Student: The target is a bacterial antitoxin SocA-like Panacea domain-containing protein, or possibly one domain of it: MLTAKQVAEYFLTKADPEVGDEISNLKLQKLCYYAQGFSLALYDRPLFSGEIQAWMHGPVIPEIYHCYKENGSKGISAPEGLDFSSYDEDTRELLDEVFDVYGQFSAWKLRNMTHEEAPWIDAWDPDRGASVITHASLGKFFKGRLNG

The starting binder is a nanobody: QVQLVETGGGLVQPGGSLRLSCTASGFLLIFKDVRWVRQAPGKGLEWLSGIDPLDLSKTYADSVKGRFTISRDNAKNTLYLQMNSLQPDDTAVYFCAAARARIPSDPSDLGPIEYWGQGTQVTVSS

Folding the sequences together gives this model.
């Protein structure tokens, strides 16, 4: 099981800044959220141990948010020298596929998509804020995505 | 190591049914724009049906709508095509194909297919 930061760093290395393909903090949160959801659905295990919370602009992993909050809305630079051997083959396959599908969307499009999905809808409480999106909620929703 | 393998083809009488299967290895079908395509003898490729990886919508060519049903078992990494009311004009080699998810997508566009199966022969004759 990876740390939340390891998952985030993997996605940051997938971006190509030469073509303007930079990942903002908002977009990074959504990519990690989808990766966790599909890991729970496909493998019945979390990809990372960090919790996910329902915020106003969708699911957030607070650990990752705080690592990059000083970037504001700007793109986040990839880490130098990421060791890909730290990620097993099933993990790399999952992360690459999640990036290929969801990485093509803007941060705002991803945010809007999560607002139409049960994990955020069921957890979001505008009076309390920051309610936890449980692994059970994620697993239930994303297993529905497996039944096509 | 990456492959798509079709099974379930064969000889069937007019009005009959067949179920085609396509199992992927080396990649996950859930993340691809998956589709069935056929090639009748002496003809070009004809797109038949697909599943959009983003909204999971299923689309069908007019020639098979109502008779063919696409489905997917993501736990088995397998795509299916249930073919009912088969007619001689359905005789073809049937391929499964996977393309990278793109937006916007025209399901009839046979553009850059990432992976192809080897094909399975379906013959409809009395």
């Amino acid at each position: 099981m990876l740390t939340a930061k390891q998952v985030a760093e993997y996605f940051l290395t997938k971006a190509d800044p030469e073509v303007g393909d930079e990942i903002s903090n908002l977009k990074l949160q959504k990519l990690c959220y989808y990766a966790q959801g599909f890991s729970l659905a496909l493998y019945d295990r979390p990809l990372f141990s960090g919790e996910i919370q329902a915020w106003m602009h969708g699911p957030v992993i607070p650990e990752i948010y705080h690592c990059y909050k000083e970037n504001g809305s700007k793109g986040i630079s990839a880490p130098e020298g990421l060791d890909f051997s730290s990620y097993d083959e099933d993990t790399r396959e999952l992360l690459d596929e999640v990036f290929d599908v969801y990485g093509q969307f803007s941060a705002w499009k991803l945010r809007n998509m999560t607002h139409e999905e049960a994990p955020w809808i069921d957890a979001w409480d505008p009076d309390r804020g920051a309610s936890v999106i449980t692994h059970a909620s994620l697993g239930k929703f994303f297993k529905g995505r497996l039944n096509g | 190591q990456v492959q798509l393998v079709e099974t379930g083809g064969g000889l069937v009488q007019p009005g009959g049914s067949l179920r085609l299967s396509c199992t992927a290895s080396g990649f996950l079908l859930i993340f691809k724009d998956v589709r069935w395509v056929r090639q009748a003898p002496g003809k070009g490729l004809e797109w038949l049906s697909g599943i959009d990886p983003l909204d999971l919508s299923k689309t069908y060519a007019d020639s098979v709508k109502g008779r063919f049903t696409i489905s997917r078992d993501n736990a088995k990494n397998t795509l299916y095509l249930q073919m009912n009311s088969l007619q001689p004009d359905d005789t073809a080699v049937y391929f499964c194909a996977a393309a990278r998810a793109r937006i916007p997508s025209d399901p009839s566009d046979l553009g850059p297919i990432e992976y192809w199966g080897q094909g399975t022969q379906v013959t409809v004759s009395s």

What is the site like?

Tutor: It is mostly helical. The target offers hydrophobic side chains, including Phe38, Leu42, Leu94, Val98, Val101, Tyr102, Phe105 and Leu146, alongside acidic Glu93 and Glu97, polar Gln104 and basic Arg145. Numbering is sequential along each chain, without an antibody scheme. All structures and binding outcomes here are computed, and none is measured. The starting nanobody, our initial parent, cannot be placed reliably on the target.

Student: What does Arg102Glu in the binder's CDR3 do?

Tutor: Arg102 has no dependable contacts to begin with. The design ranks lower. It too lacks a settled position, so contacts cannot explain the difference.

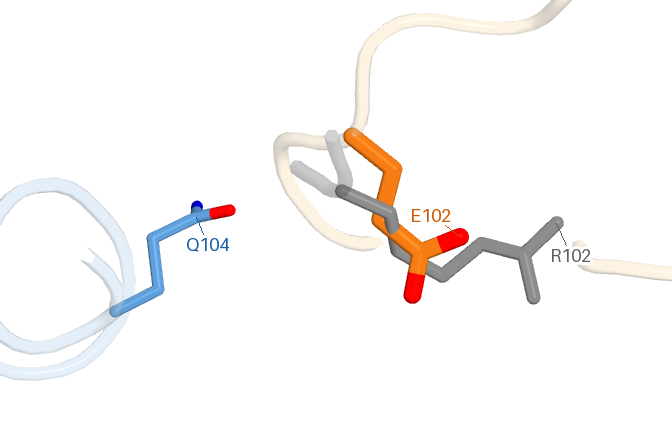
Arg102Glu beside target Gln104, with the old side chain gray, the new one orange and the target blue. Only one of the repeated predictions is pictured each time, with dashes for its possible hydrogen bonds; a bond that most other predictions lack is treated as absent in the text.

Student: And Leu29Phe + Ile103Val?

Tutor: These sit in CDR1 and CDR3, neither with a defined partner in the parent. Predicted binding is stronger, and this becomes the parent. Val103 lies against target Gln104 and Phe105 and makes a backbone hydrogen bond to Gln104, while Phe29 has no consistent contact. The shorter valine may let the loop approach more closely, but neither replacement is tested alone.

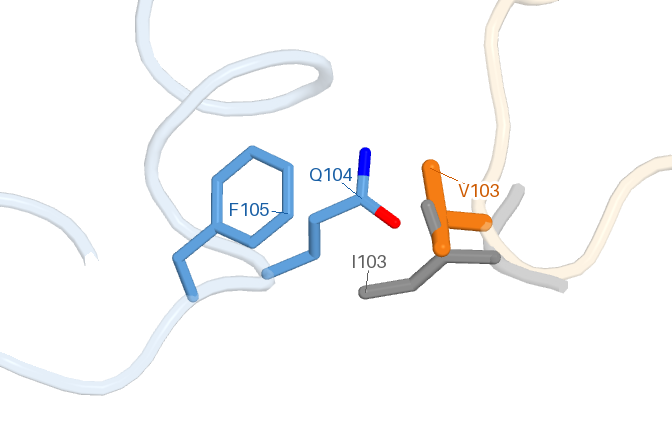
Ile103Val with target Gln104 and Phe105.

Student: How does Arg102Ala fare?

Tutor: Binder Arg102 only grazes target Gln104. Yet the design ranks far lower and loses its defined placement. So slight a contact does not explain that; the arginine may contribute through charge or loop shape.

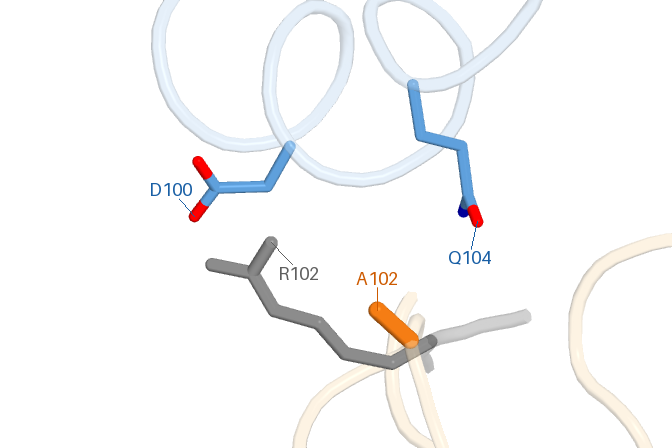
Arg102Ala with target Asp100 and Gln104.

Student: What about Leu54Asp in CDR2?

Tutor: Leu54 rests against target Val101, Tyr102 and Phe105, with a backbone hydrogen bond to Arg145. The modelled interaction gets much weaker, and no reliable arrangement remains. A carboxylate probably pays heavily for giving up water beside this hydrophobic patch.

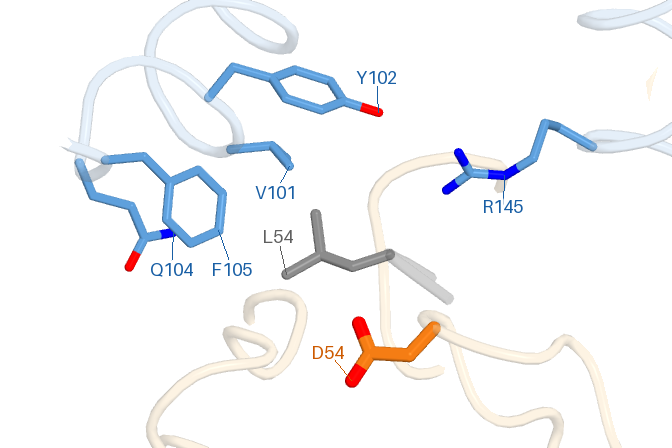
Leu54Asp with target Val101, Tyr102, Phe105 and Arg145.

Student: What happens with Leu54Ile + Arg102Leu + Val103Ile + Pro107Leu?

Tutor: Leu54 occupies that same patch. In CDR3, Arg102 brushes target Gln104, Val103 meets Gln104 and Phe105, and Pro107 has no regular partner. This design is far inferior by the score, with uncertain placement. Restoring isoleucine at 103 might crowd the loop, but any of the replacements could be responsible.

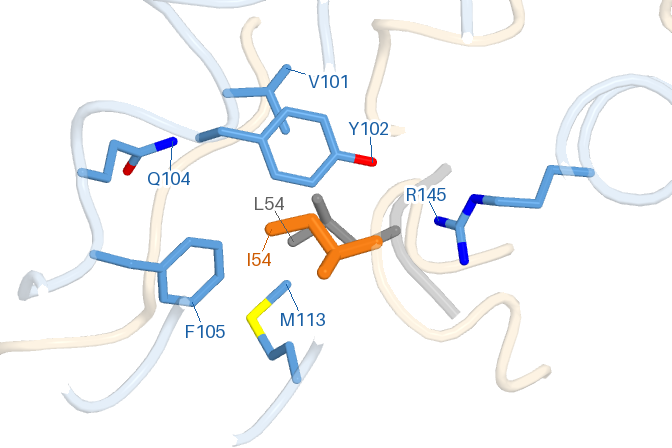
Leu54Ile with target Val101, Tyr102, Phe105 and Met113.

Student: And Phe27Trp + Leu28Tyr + Arg100Gln + Val103Thr?

Tutor: In CDR1, Phe27 skims target Glu93, while Leu28 lies along Glu93 and Glu97 and makes a backbone hydrogen bond to Glu93. In CDR3, Arg100 forms a salt bridge with target Asp100, and Val103 meets Gln104 and Phe105. Predicted binding is much weaker, with no settled complex. Larger CDR1 rings, the lost charge pair and a hydroxyl beside Phe105 are all plausible costs that cannot be separated here.

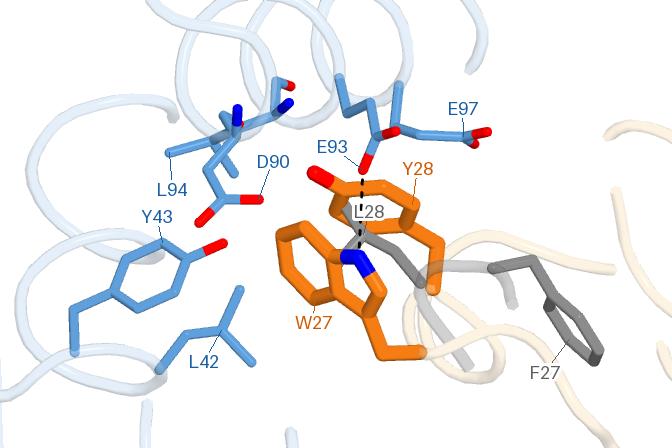
Phe27Trp + Leu28Tyr with target Tyr43, Glu93, Leu94 and Glu97.

Student: What does Arg102Glu do in the present parent?

Tutor: The arginine now has its light contact with target Gln104. The design ranks far lower and cannot be positioned reliably. Reversing the charge near target Asp100 may cause repulsion, although the alanine result suggests that repulsion is not the whole explanation.

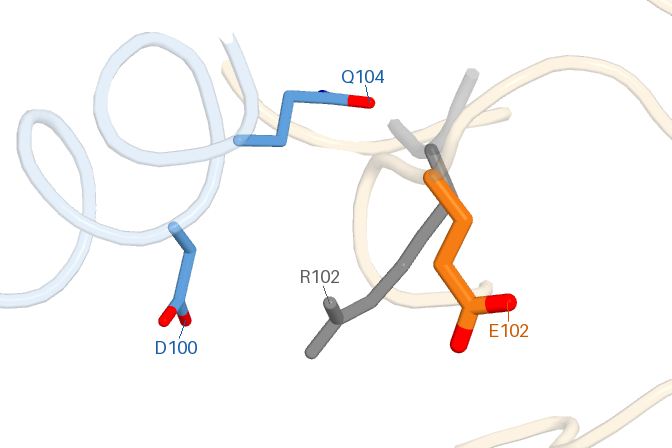
Arg102Glu with target Asp100 and Gln104.

Student: And the pair Arg102Glu + Val103Pro?

Tutor: Both old residues reach target Gln104, with Val103 supplying a backbone hydrogen bond and also touching Phe105. The pair is predicted to bind much more weakly, again without a clear position. Proline removes a backbone NH and restricts the loop, but the glutamate alone already produces a large loss.

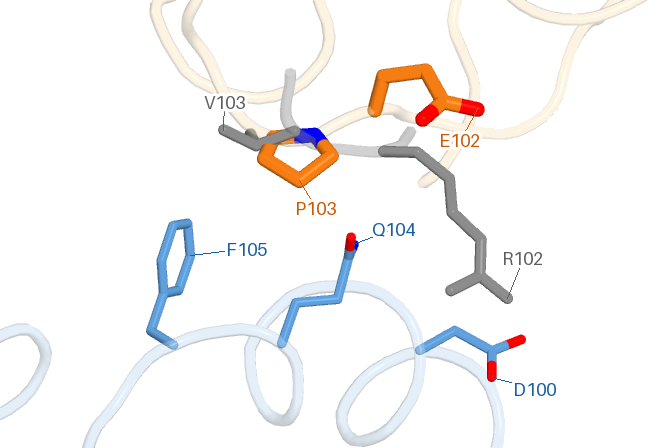
Arg102Glu + Val103Pro with target Asp100, Gln104 and Phe105.

Student: How about Leu56Gln in CDR2?

Tutor: Leu56 leans on target Arg145. The ranking is about the same, so the parent keeps leucine. Gln56 makes only glancing contact with Arg145, suggesting that close packing here contributes little.

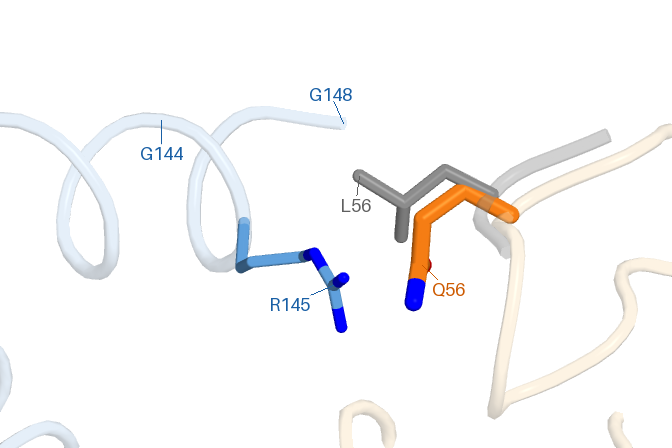
Leu56Gln with target Gly144, Arg145 and Gly148.

Student: What comes of Leu28Phe?

Tutor: Leu28 lies against target Glu93 and Glu97, with its backbone bond to Glu93. The modelled interaction gets weaker, and the placement becomes uncertain. A rigid ring may fit along those glutamate side chains less easily than leucine does.

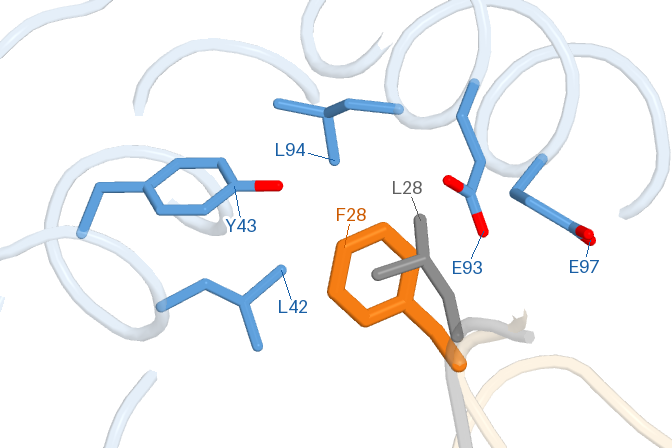
Leu28Phe with target Glu93, Leu94 and Glu97.

Student: And Leu54Val?

Tutor: Leu54 contacts target Val101, Tyr102 and Phe105 and bonds through its backbone to Arg145. This design is predicted to bind much more tightly and becomes the parent. Val54 keeps the Phe105 contact and the Arg145 bond. In the binder's framework, Ala75 gains packing and a backbone-to-backbone hydrogen bond with target Leu146, while Asn74 loses its bond to that residue. A compact hydrophobic side chain may let CDR2 and the adjoining framework seat better.

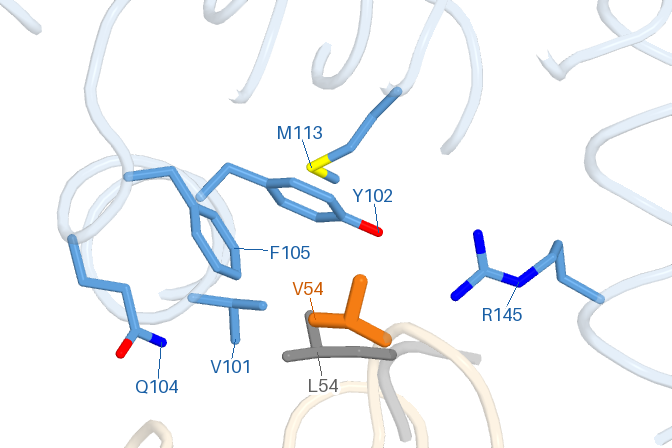
Leu54Val with target Val101, Tyr102, Phe105 and Arg145.

Student: What does Ile30Val do in CDR1?

Tutor: Ile30 nestles among target Phe38, Arg145 and Leu146. Predicted binding is essentially unchanged, and isoleucine stays. Val30 retains only the Leu146 contact. Binder Arg72 and Asn74 gain hydrogen bonds to the target backbone at Gly148 and Leu146 respectively, while Ala75 loses its hold on Leu146. These gains and losses may cancel.

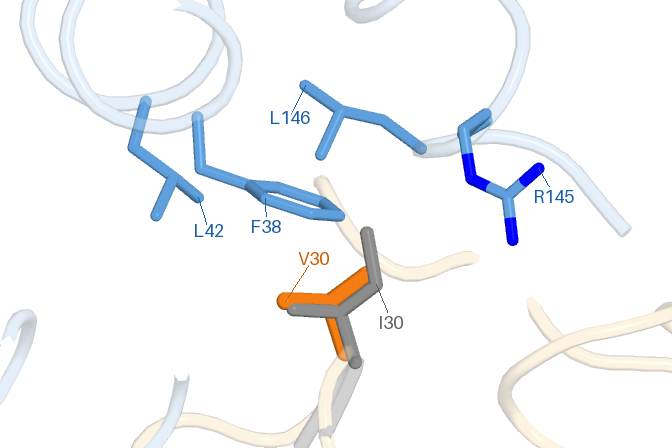
Ile30Val with target Phe38, Leu42, Arg145 and Leu146.

Student: How does Leu28Lys + Val54Phe compare?

Tutor: Leu28 sits against target Glu93 and Glu97, and Val54 touches Phe105 and bonds to Arg145. The design ranks far lower, with no dependable arrangement. Lysine might seem suited to the glutamates, but it changes the packing, and phenylalanine may be too large at 54. Neither effect is isolated.

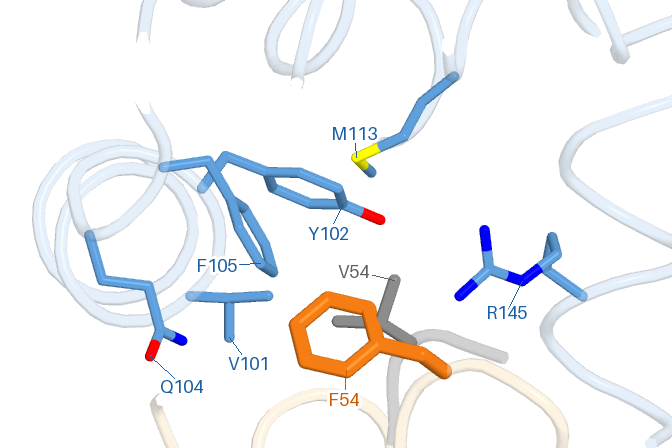
Val54Phe with target Tyr102, Phe105, Met113 and Arg145.

Student: And Val54Glu?

Tutor: The valine has those same contacts with target Phe105 and Arg145. Predicted binding is far weaker, and the complex is no longer well defined. Together with the aspartate result, this suggests that the patch tolerates negative charge poorly.

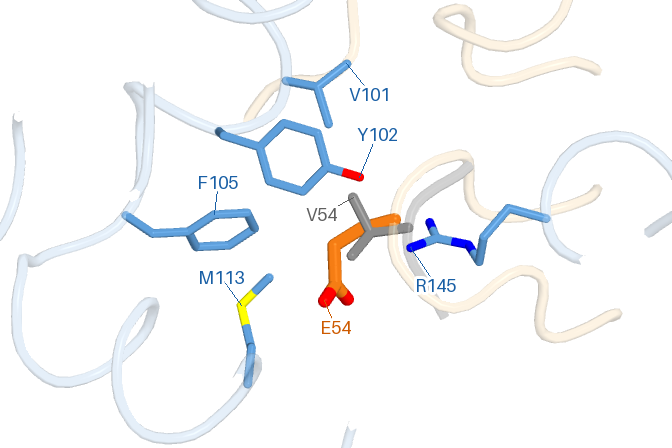
Val54Glu with target Val101, Tyr102, Phe105 and Arg145.

Student: What about Leu56Asp + Ala101Met + Arg102Leu + Pro112Val?

Tutor: In this parent, neither Leu56 nor CDR3's Pro112 consistently touches the target. Binder Ala101 rests on target Val101, and Arg102 grazes Gln104. The design is far inferior by the score and has no clear placement. Adding an acid while removing an arginine may be unfavorable near an acidic surface, though altered loop shape could also matter.

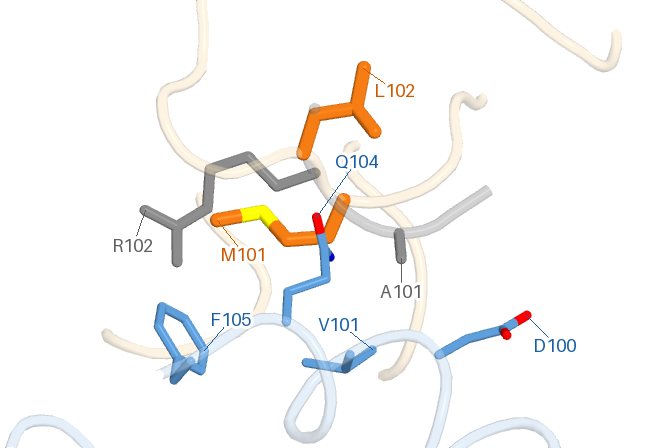
Ala101Met + Arg102Leu with target Asp100, Val101, Gln104 and Phe105.

Student: What happens with Arg102Tyr?

Tutor: Arg102 still only brushes target Gln104. The design ranks lower. The new tyrosine lies against target Val101 and Gln104, with a backbone hydrogen bond to Gln104. Binder Phe31, Leu56 and Lys58 gain contacts with target Leu42, Arg145 and Gly148 respectively. However, binder Ile30 loses its packing against Arg145, and Asn74 and Ala75 lose hydrogen bonds to the backbone of Arg145 and Leu146. The ring may shift the binder at the expense of more useful interactions.

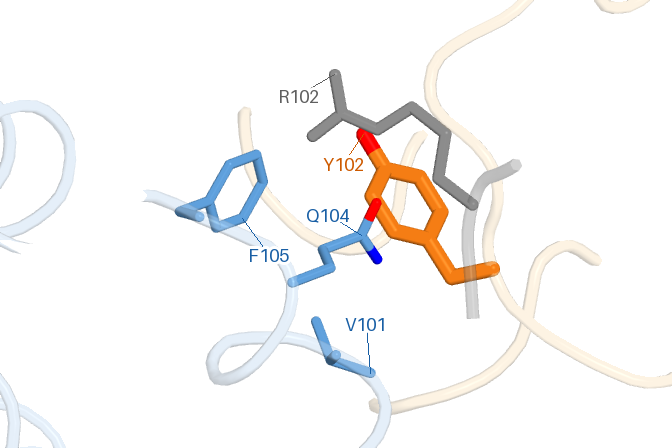
Arg102Tyr with target Val101, Gln104 and Phe105.

Student: And Val34Met + Pro53Val + Ala101Lys + Arg102Ile?

Tutor: Val34 in CDR1 has no persistent target contact, and Pro53 in CDR2 makes a backbone hydrogen bond to target Arg145. Ala101 touches target Val101, and Arg102 skims Gln104. The modelled interaction gets stronger, making this the parent. Lys101 keeps the Val101 contact and adds a backbone hydrogen bond to Gln104, while binder Ile30 now reaches target Leu42. Met34, Val53 and Ile102 show the same contact pattern as their predecessors. Lysine may make up for the positive charge removed at 102, but no single replacement can take the credit.

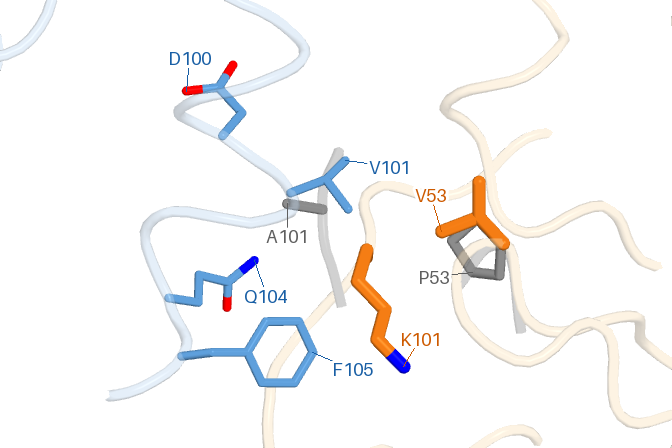
Pro53Val + Ala101Lys with target Asp100, Val101, Gln104 and Phe105.

Student: How does Phe31Leu in CDR1 fare?

Tutor: Phe31 spans target Phe38, Leu94, Glu97, Val98 and Val101. The design ranks about level with the parent, which keeps phenylalanine. Leu31 touches only Phe38 and Glu97, but binder Leu28 picks up target Leu94 and binder Val53 picks up target Val101. These neighbors may compensate for the smaller side chain.

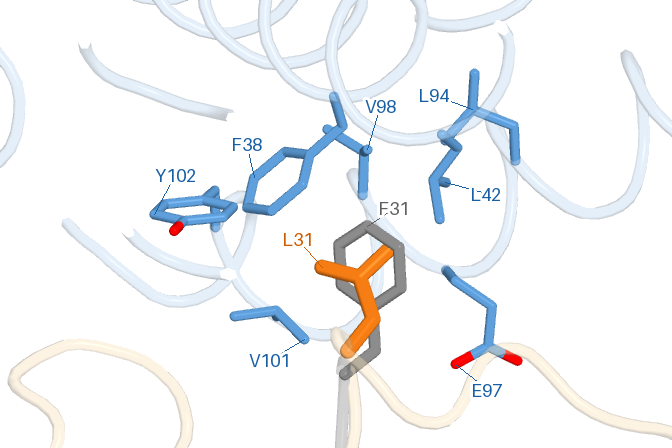
Phe31Leu with target Phe38, Leu94, Glu97, Val98 and Val101.

Student: Which design is best overall?

Tutor: It carries Leu29Phe + Val34Met + Pro53Val + Leu54Val + Ala101Lys + Arg102Ile + Ile103Val, ranks far higher than the start and has a confidently predicted interface. Its sequence is: QVQLVETGGGLVQPGGSLRLSCTASGFLFIFKDMRWVRQAPGKGLEWLSGIDVVDLSKTYADSVKGRFTISRDNAKNTLYLQMNSLQPDDTAVYFCAAARKIVPSDPSDLGPIEYWGQGTQVTVSS

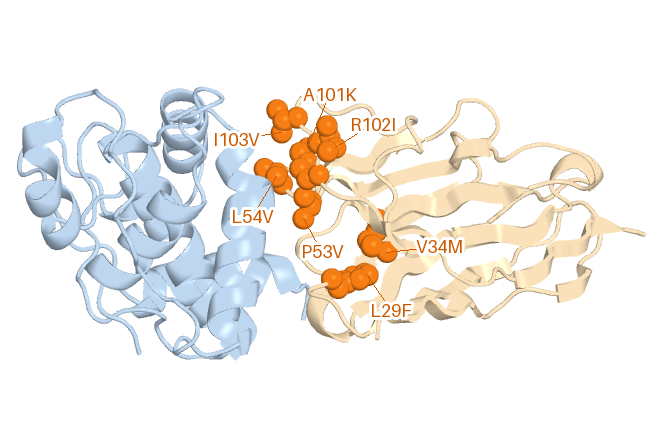
The whole final complex, with the target pale blue, the binder pale orange and side chains that differ from the start as orange spheres.

Student: So what does this target want from a binder?

Tutor: The predictions favor hydrophobic packing supported by backbone hydrogen bonds. In CDR1, Ile30 and Phe31 cover the surface around target Phe38, and each tolerates a somewhat smaller hydrophobic residue. Leu28 lies along the target's glutamates, and Lys32 forms a salt bridge with Glu97. Compact valines at binder positions 54 and 103 meet target Phe105, with the clearest evidence at 54. Hydrogen bonds tie binder positions 53, 54, 74 and 75 to the target's Arg145–Leu146 stretch, and positions 101 and 103 to its Gln104.

The results are also consistent with keeping a positive charge at binder position 101 or 102. They argue against acids at 54 or 102, alanine at 102, and aromatic rings at 28 or 102, even where a ring adds contacts.